The binder covers a mostly helical face of the target, with Glu8, Gln11, Glu15, Arg22, Ser36, Arg37 and Asn40 on helices and Lys41 and Lys42 in the loop that follows. A second patch lies beside it, made of the loop residues Ser2 and Val3, helical Tyr71, Ala74 and Gln75, and Gly78. The target is an addiction module antidote protein of the HigA family from Yersiniaceae, the antitoxin half of a toxin-antitoxin pair. The binder is an antibody Fv, numbered sequentially along each chain. Nothing here is measured in a lab: the structures are computed, and each effect is called from a structure prediction model's own scoring of the interface.

Target sequence: MSVQHPGEVIQAAVEASGLTLRQVGEKVGISHATLSRLINKKAQLTAEAAVKLGGFCNETPLALLSIQNRYDLAQIMGDDAQI

Starting design, heavy then light: VH: EVQLVQSGAEVKKPGASVKVSCKASGYDFTSFFRYWVRQAPGQGLEWIGEIFDDDGDTNFNEKFKSRATLTVDTSTSTAYLELSSLRSEDTAVYYCARVLPRYYWGQGTLVTVSS VL: DIQMTQSPSSLSASVGDRVTITCKASQNVGTNLAWFQQKPGKAPKGLIRSASTLESGVPSRFSGSGSGTDFTLTISSLQPEDFATYYCQQDGQTVNTFGQGTKVEIK

Here is the predicted structure of the unmutated complex.
């Protein structure tokens, strides 16, 4: 499986919802600017954001954070096929 | 329909500055990044930088950082690229683009720098 | 900055051929890679985002694959309208970069 950024998971959930980023932000308690930065891979997913986004993305907060951790490790270690 | 409409062609002398505009319509202007890219004649695409249309936050290709300024006017949904200290190698078509989820490109603006 | 190297720089092909273009990143970019098509005198057009996701309206003969550092754009059966220059772009870092382009010409 290819390495994902959590922004890809968030983007898919936003697209599926049919809501704007402002509407999603209001729903989950995260600013639309933060959501846009996560989707565009310009911000790292925090534990607090993972808690707020979990239900919306149909993922546990730990699953979202694990995606972030796997992505971060891949940037340092190269191909994460061994992980 | 998403549209990015850029200002017209410019002819400049070395040492001058140019300011290219890019007006957006058809989407929530403040939720997206706007990219600036150029293409010299017969050459490939070169990323100049980006601006977040909501708060004006920017990131630049280091090559351009000292000479390029990106701004946004939220009241008119228009982004601007200003490039200073122009040289002949800055002759190019300059594009703006909106990024993600789908990429939309402006029509391009030819900037010619000649003495 | 991450350098993006495309191969080949140009190729000649006939209608109906399977065409493969590669893009190699100097550092791991995950799936943060897009492909663009550009015809002379026109702005680039998005084909693929996130390494493998086709943009709306892009014919299914286009496909993208890869992750990390090695990526491939494939045109399964080349059509007359596919003769163009193709660029990859990484957007997994703060600074984005394009490959140098691959020109696909009629044989």
């Amino acid at each position: 499986m290819s390495v994902q950024h959590p922004g890809e998971v968030i983007q898919a959930a936003v697209e599926a919802s049919g809501l704007t980023l402002r509407q999603v932000g209001e729903k989950v308690g995260i600013s639309h600017a933060t959501l846009s930065r996560l989707i565009n891979k310009k911000a790292q997913l925090t534990a607090e954001a993972a808690v707020k986004l979990g239900g919306f993305c149909n993922e546990t907060p730990l699953a979202l954070l694990s995606i972030q951790n796997r992505y971060d490790l891949a940037q340092i270690m190269g191909d994460d096929a061994q992980i | 329909e998403v549209q990015l409409v850029q200002s017209g062609a410019e002819v400049k002398k070395p040492g001058a500055s140019v300011k290219v505009s890019c007006k957006a319509s058809g989407y929530d202007f403040t939720s997206f990044f706007r990219y600036w890219v150029r293409q010299a004649p017969g050459q490939g695409l070169e990323w100049i930088g980006e601006i977040f249309d909501d708060d004006g936050d920017t990131n630049f290709n280091e090559k351009f950082k000292s000479r390029a300024t990106l701004t946004v006017d939220t009241s008119t949904s228009t982004a601007y690229l200003e490039l200073s200290s122009l040289r002949s190698e800055d002759t190019a078509v300059y594009y703006c683009a909106r990024v993600l989820p789908r990429y939309y490109w402006g029509q391009g603006t030819l900037v010619t720098v000649s003495s | 900055d991450i350098q993006m190297t495309q191969s080949p720089s140009s190729l000649s092909a006939s209608v109906g051929d399977r065409v493969t273009i590669t893009c190699k990143a100097s550092q791991n970019v995950g799936t943060n890679l897009a492909w663009f098509q550009q015809k002379p005198g026109k702005a680039p057009k998005g084909l693929i985002r996130s390494a493998s996701t086709l943009e709306s309206g892009v014919p299914s003969r286009f496909s993208g694959s890869g992750s990390g550092t090695d990526f491939t754009l494939t045109i399964s059966s080349l059509q007359p309208e596919d003769f163009a220059t193709y660029y990859c772009q990484q957007d997994g870092q703060t600074v984005n970069t394009f490959g140098q382009g691959t020109k696909v010409e009629i044989k």

In the starting model, acids do much of the heavy chain's work. Asp28 pairs with the target's Arg22, Glu50 with Lys42, and Asp55 and Asp57 with Arg37, while Phe33 and Phe52 lie against the same helix and loop. The light chain adds Asn28 and Asn32, which hydrogen-bond to the second patch and Lys41, and Arg49, which pairs with Glu15.

The first candidate is heavy p.Pro101Phe, in CDR-H3. Under p.Pro101Phe, predicted affinity for the target goes up, and the replacement is carried forward. Pro101 touches only the target's Gln11; Phe101 reaches Gln11, Val14, Glu15 and Leu21. The likely reason is size: a large aromatic ring covers more of this partly greasy helical surface than proline can.

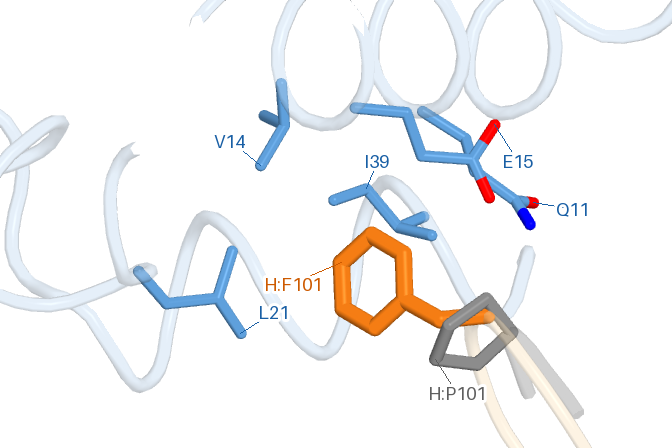
Heavy p.Pro101Phe with the target's Gln11, Val14, Glu15, Leu21 and Ile39; the old side chain is gray, the new one orange and the target's residues blue. Only one of the repeated predictions is pictured each time, with dashes for its possible hydrogen bonds; the description keeps to bonds found in a majority of the models.

Next comes light p.Gly30Val, in CDR-L1. The verdict on p.Gly30Val is improved binding, as predicted, and it joins the template. Gly30 has no side chain and only grazes the target's Val3, whereas Val30 rests against Val3, Tyr71, Ala74 and Gln75. A small nonpolar side chain plausibly suits this patch. Backbone hydrogen bonds from light Gly92 to Tyr71 and from light Thr94 to Lys42 disappear, evidently a tolerable price.

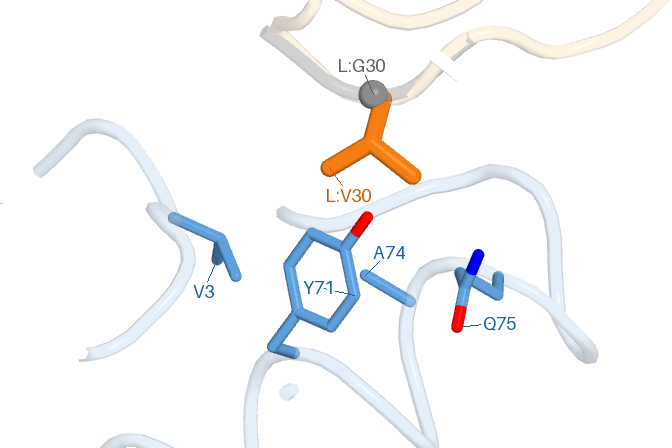
Light p.Gly30Val with the target's Val3, Tyr71, Ala74 and Gln75, the old binder laid onto the new pose.

Heavy p.Phe52Ile changes the centre of CDR-H2. Once the p.Phe52Ile variant is adopted, the binder is predicted to bind the target far more loosely, so the template keeps Phe52. The phenylalanine lies across the target's Ala33, Ser36 and Arg37; isoleucine keeps only Arg37. Both side chains are nonpolar, so the loss probably comes from isoleucine's smaller, non-aromatic shape.

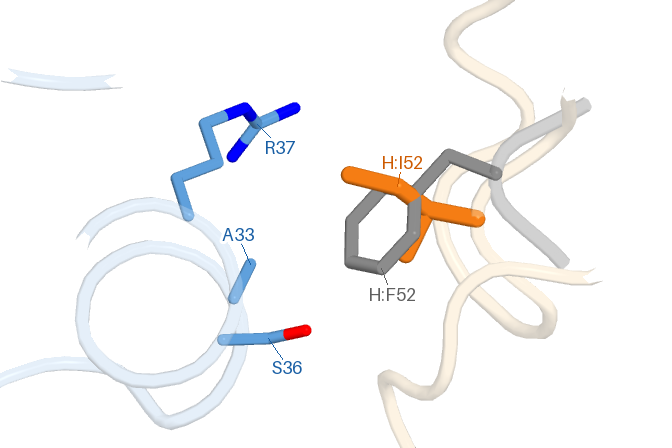
Heavy p.Phe52Ile with the target's Ala33, Ser36 and Arg37.

Heavy p.Phe33Leu makes a similar cut in CDR-H1. With p.Phe33Leu, this binder is predicted to grip the target worse, and the replacement is dropped. Phe33 contacts the target's Arg37, Asn40 and Lys42, but Leu33 holds only Asn40. Nearby, heavy Phe52 moves off Ala33 and Ser36, and heavy Asp57 loses its salt bridge with Arg37, although heavy Asp54 gains one. Leucine probably fills too little of the space the ring occupied.

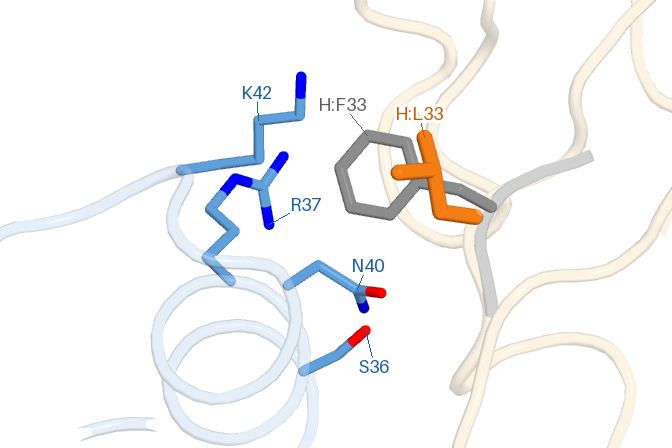
Heavy p.Phe33Leu with the target's Ser36, Arg37, Asn40 and Lys42.

On the light chain, p.Asn28Ile replaces a polar CDR-L1 residue with a greasy one. Relative to the running best, p.Asn28Ile is predicted to disfavor complex formation with the target strongly, and Asn28 stays. Its side chain hydrogen-bonds to the backbone of the target's Ala74 and Gln75 and sits against Gly78. Ile28 still touches Gly78, and Asp79 too, but a hydrocarbon side chain cannot hydrogen-bond, which is the likeliest cost.

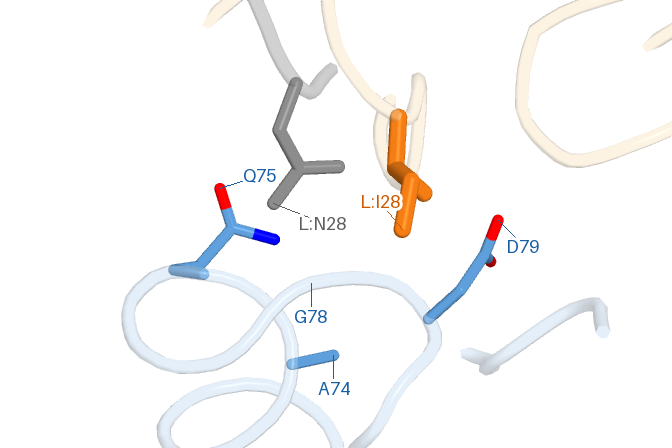
Light p.Asn28Ile with the target's Ala74, Gln75, Gly78 and Asp79.

The same position is then tried with a long, charged side chain, light p.Arg28 in place of asparagine: p.Asn28Arg. Under p.Asn28Arg, predicted affinity for the target goes down sharply, and the template is unchanged. Arginine can hydrogen-bond, yet here it only brushes Ala74, Gln75, Met77 and Gly78, and both of asparagine's backbone hydrogen bonds are gone. Light Asn32 also loses Tyr71. Polarity alone seems insufficient; the side chain's size probably matters as well.

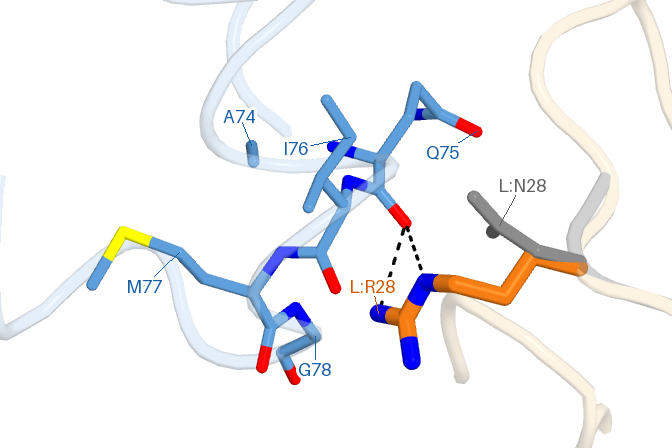
Light p.Asn28Arg with the target's Ala74, Gln75, Ile76, Met77 and Gly78, the old binder laid onto the new pose.

Three replacements now arrive together: heavy p.Ser31Arg + heavy p.Phe33Tyr + light p.Arg49Phe. The verdict on p.Ser31Arg + p.Phe33Tyr + p.Arg49Phe is much reduced binding, again a prediction, and none is kept. In the template, heavy Ser31 sits against the target's Leu21 and makes a backbone hydrogen bond to Ser36, while light Arg49 pairs with Glu8. The variant's placement is too uncertain to read new contacts. Losing Arg49's positive charge opposite an acid may contribute, but the shares cannot be separated.

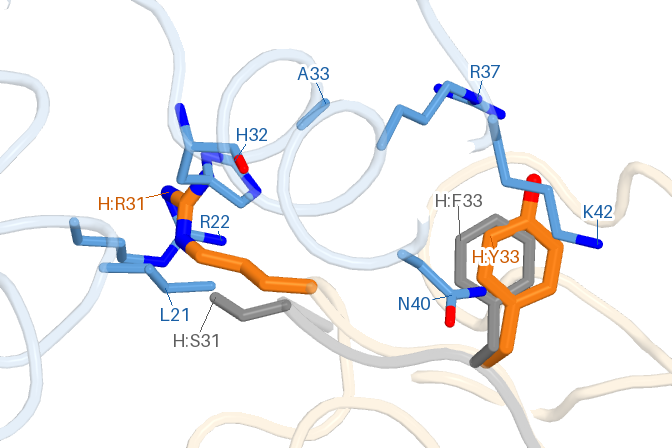
Heavy p.Ser31Arg and p.Phe33Tyr with the target's Leu21, Arg22, His32, Ala33, Arg37, Asn40 and Lys42, the variant laid onto the earlier design's pose.

Another triple follows: heavy p.Ser31Phe + heavy p.Glu50Tyr + light p.Thr31Tyr. Once the p.Ser31Phe + p.Glu50Tyr + p.Thr31Tyr variant is adopted, the binder is predicted to bind the target far more loosely, and the template stands. At stake are heavy Ser31's contacts with Leu21 and Ser36, heavy Glu50's salt bridge with Lys42, and light Thr31's hydrogen bond to the backbone of Val3. Tyrosine cannot replace glutamate's negative charge, a plausible part of the loss, though no reliable pose shows what each replacement does.

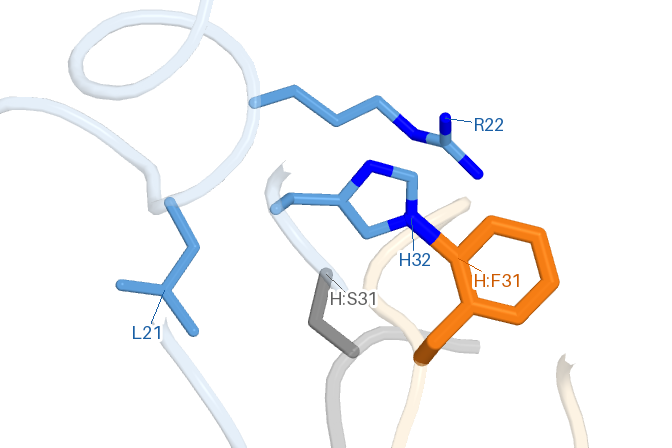
Heavy p.Ser31Phe with the target's Leu21, Arg22 and His32.

The next candidate is heavy p.Asp28Tyr + heavy p.Phe101Tyr + light p.Arg49Asn. With p.Asp28Tyr + p.Phe101Tyr + p.Arg49Asn, this binder is predicted to grip the target much worse, and it is set aside. Two charged partners go at once: heavy Asp28, paired with the target's Arg22, and light Arg49, paired with Glu8. That may explain the drop, but the modelled arrangement is unsettled, so tyrosine at heavy 101 cannot be judged separately.

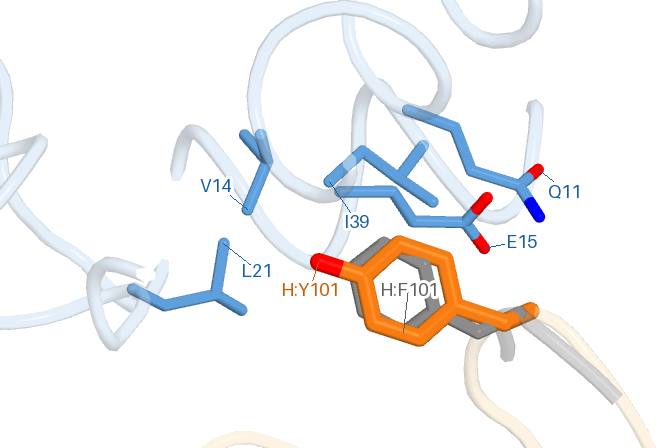
Heavy p.Phe101Tyr with the target's Gln11, Val14, Glu15, Leu21 and Ile39.

Then come heavy p.Asp54Tyr + light p.Gly92Asn + light p.Gln93Arg, in CDR-H2 and CDR-L3. Relative to the running best, p.Asp54Tyr + p.Gly92Asn + p.Gln93Arg is predicted to favor complex formation with the target, and all three enter the template. Asp54 merely skims Arg22, His32 and Ala33, while Tyr54 lies firmly on His32 and Ala33. Asn92 gains a hydrogen bond to Gln75, whereas Arg93 scarcely meets Lys42 and Gln75. The added aromatic surface and polar contact are reasonable explanations, but the gain belongs to the set.

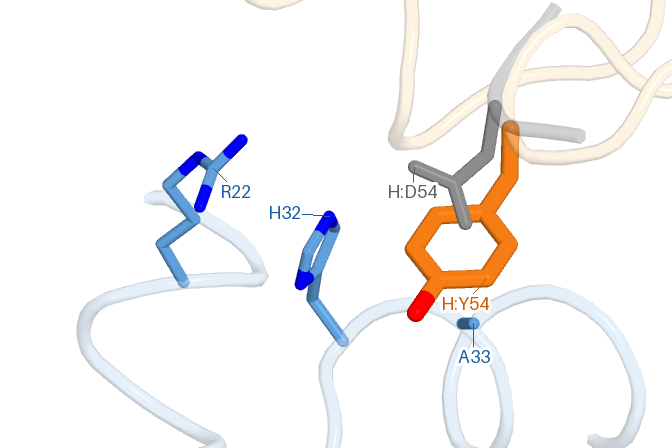
Heavy p.Asp54Tyr with the target's Arg22, His32 and Ala33.

Heavy p.Phe33Tyr is now tested alone. Under p.Phe33Tyr, predicted affinity for the target holds steady, and the template retains phenylalanine. Tyr33 keeps Asn40 and Lys42 but gives up Arg37, and heavy Asp57's salt bridge with Arg37 also drops out. Keeping an aromatic ring probably preserves most of what this position offers.

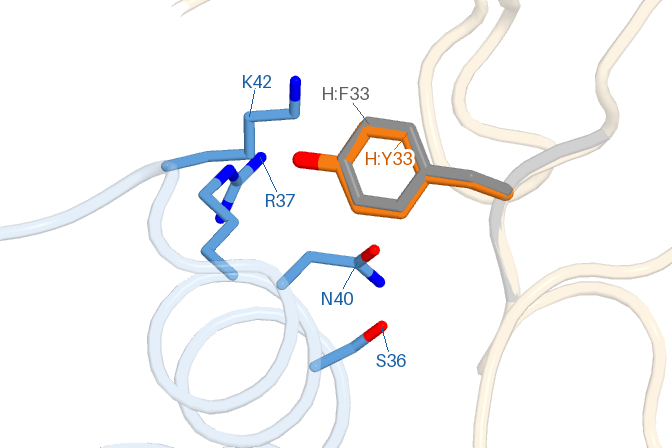
Heavy p.Phe33Tyr with the target's Ser36, Arg37, Asn40 and Lys42.

Heavy p.Asp28Asn is a near match in size that removes the negative charge. The verdict on p.Asp28Asn is much reduced binding, by prediction, and aspartate remains. Asp28 both touches the target's Arg22 and forms a salt bridge with it; Asn28 does neither and only skims Thr20. Because the two side chains are so alike in size, the missing charge is the likeliest cause.

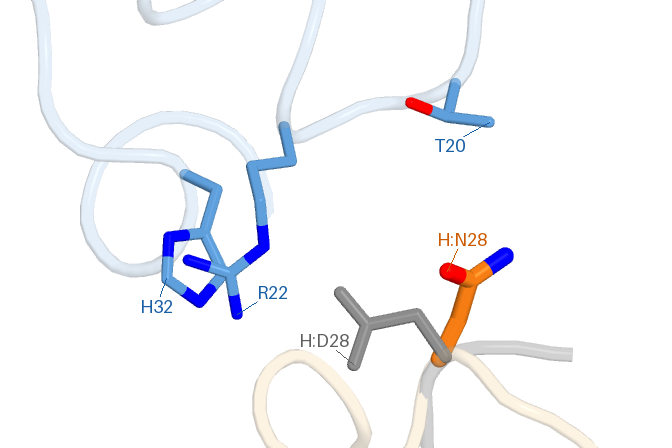
Heavy p.Asp28Asn with the target's Thr20, Arg22 and His32.

The next set is heavy p.Ser31Asn + heavy p.Asp57Tyr + light p.Asp91Glu. Once the p.Ser31Asn + p.Asp57Tyr + p.Asp91Glu variant is adopted, the binder is predicted to bind the target far more loosely, and nothing is carried over. Heavy Asp57 pairs with Arg37 and light Asp91 with Lys41. Glutamate keeps its charge but tyrosine does not, so losing Asp57 is a plausible contributor. Without a dependable pose, blame cannot be assigned.

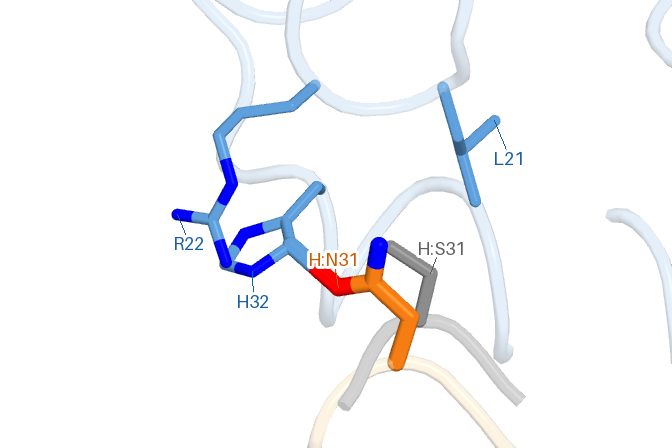
Heavy p.Ser31Asn with the target's Leu21, Arg22 and His32.

Heavy p.Ser31Tyr + heavy p.Phe52Gln + light p.Asn28Trp alters three contact positions. With p.Ser31Tyr + p.Phe52Gln + p.Asn28Trp, this binder is predicted to grip the target much worse, and the template holds. Glutamine removes the ring lying on Ala33, Ser36 and Arg37, and tryptophan replaces the compact asparagine that bonds to the backbone of Ala74 and Gln75. Either could hurt, but the variant has no trustworthy pose to decide between them.

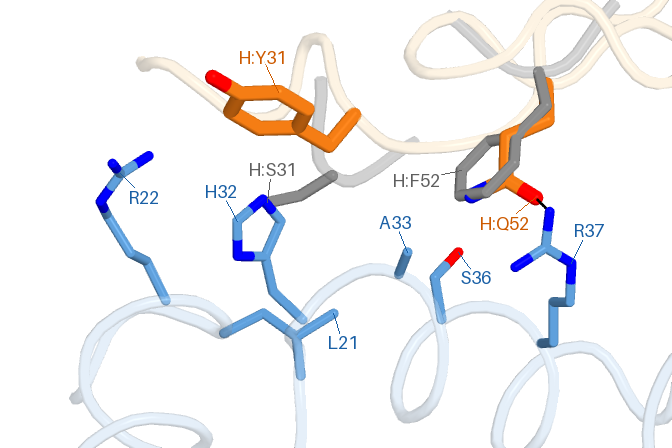
Heavy p.Ser31Tyr and p.Phe52Gln with the target's Leu21, Arg22, His32, Ala33, Ser36 and Arg37.

Heavy p.Glu50Tyr + heavy p.Phe101Ser + light p.Arg93Phe does give readable contacts. Relative to the running best, p.Glu50Tyr + p.Phe101Ser + p.Arg93Phe is predicted to disfavor complex formation with the target strongly, and it is rejected. Tyr50 touches Lys42 without a salt bridge. Ser101 hydrogen-bonds to Gln11 and Asn40 but abandons Val14, Glu15 and Leu21. Phe93 gains His5, Lys41, Tyr71 and Gln75, evidently not enough to compensate for the lost charge and aromatic bulk elsewhere.

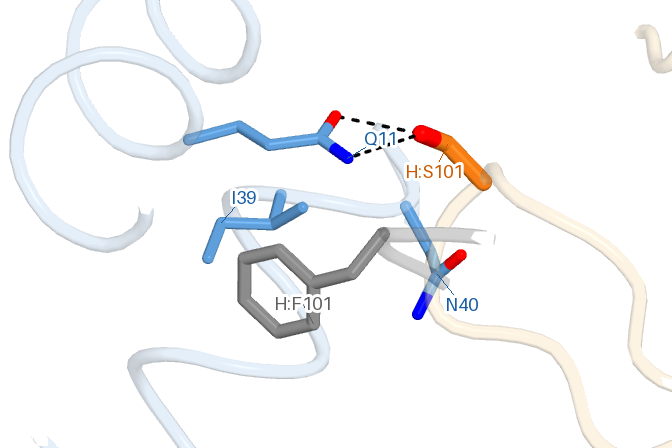
Heavy p.Phe101Ser with the target's Gln11, Ile39 and Asn40, the old binder laid onto the new pose.

Last is heavy p.Phe33Tyr + light p.Arg93Tyr + light p.Thr94Glu. Under p.Phe33Tyr + p.Arg93Tyr + p.Thr94Glu, predicted affinity for the target goes down, and the template is final. Tyr33 keeps all three of phenylalanine's partners, Arg37, Asn40 and Lys42. Tyr93 offers a backbone hydrogen bond to Lys42, but Glu94 finds no steady partner. Light Asn32 and Asp91 both lose Lys41, a likely source of the decline, though the contacts do not show which replacement causes it.

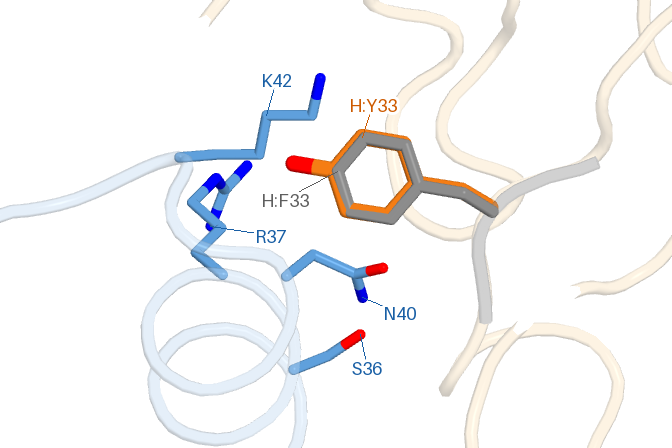
Heavy p.Phe33Tyr with the target's Ser36, Arg37, Asn40 and Lys42.

The best design overall is therefore the template set by heavy p.Asp54Tyr + light p.Gly92Asn + light p.Gln93Arg, on top of heavy p.Pro101Phe and light p.Gly30Val. It is predicted to bind far better than the starting design.

Final design, heavy then light: VH: EVQLVQSGAEVKKPGASVKVSCKASGYDFTSFFRYWVRQAPGQGLEWIGEIFDYDGDTNFNEKFKSRATLTVDTSTSTAYLELSSLRSEDTAVYYCARVLFRYYWGQGTLVTVSS VL: DIQMTQSPSSLSASVGDRVTITCKASQNVVTNLAWFQQKPGKAPKGLIRSASTLESGVPSRFSGSGSGTDFTLTISSLQPEDFATYYCQQDNRTVNTFGQGTKVEIK

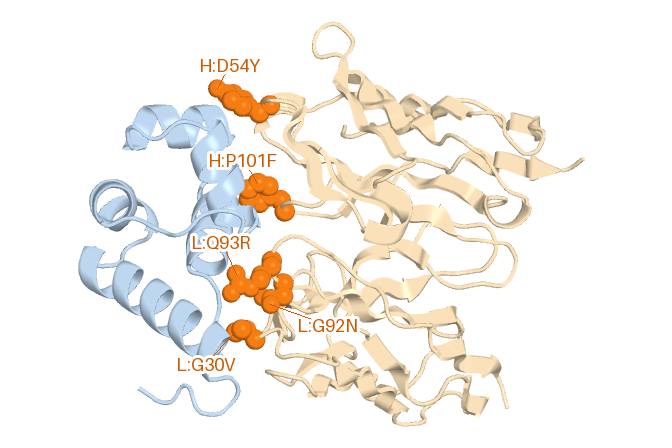
The whole final complex, with the target pale blue, the binder pale orange and the side chains that differ from the start as orange spheres.

For this target, the predictions favor acids facing its basic residues. Heavy Asp28 opposite Arg22 has the clearest support, since asparagine fails there alone; heavy Glu50 opposite Lys42 and heavy Asp57 opposite Arg37 look valuable too, but were replaced only in groups. Heavy 52 and 101 want a large aromatic side chain: isoleucine at 52 and proline at 101 both fare worse than phenylalanine. Heavy 33 wants a ring, with tyrosine about equal to phenylalanine and leucine worse. Heavy Tyr54 looks helpful, though it came with two other replacements.

On the light chain, the predictions favor a compact asparagine at 28 to reach the target's backbone and a small nonpolar side chain such as valine at 30. Arg49, facing Glu8 and Glu15, is best left alone, as is heavy Ser31, though both cautions rest on combined replacements. Avoid stripping charge from the salt bridges, shrinking the aromatic contacts, or trading light Asn28 for something greasy or long.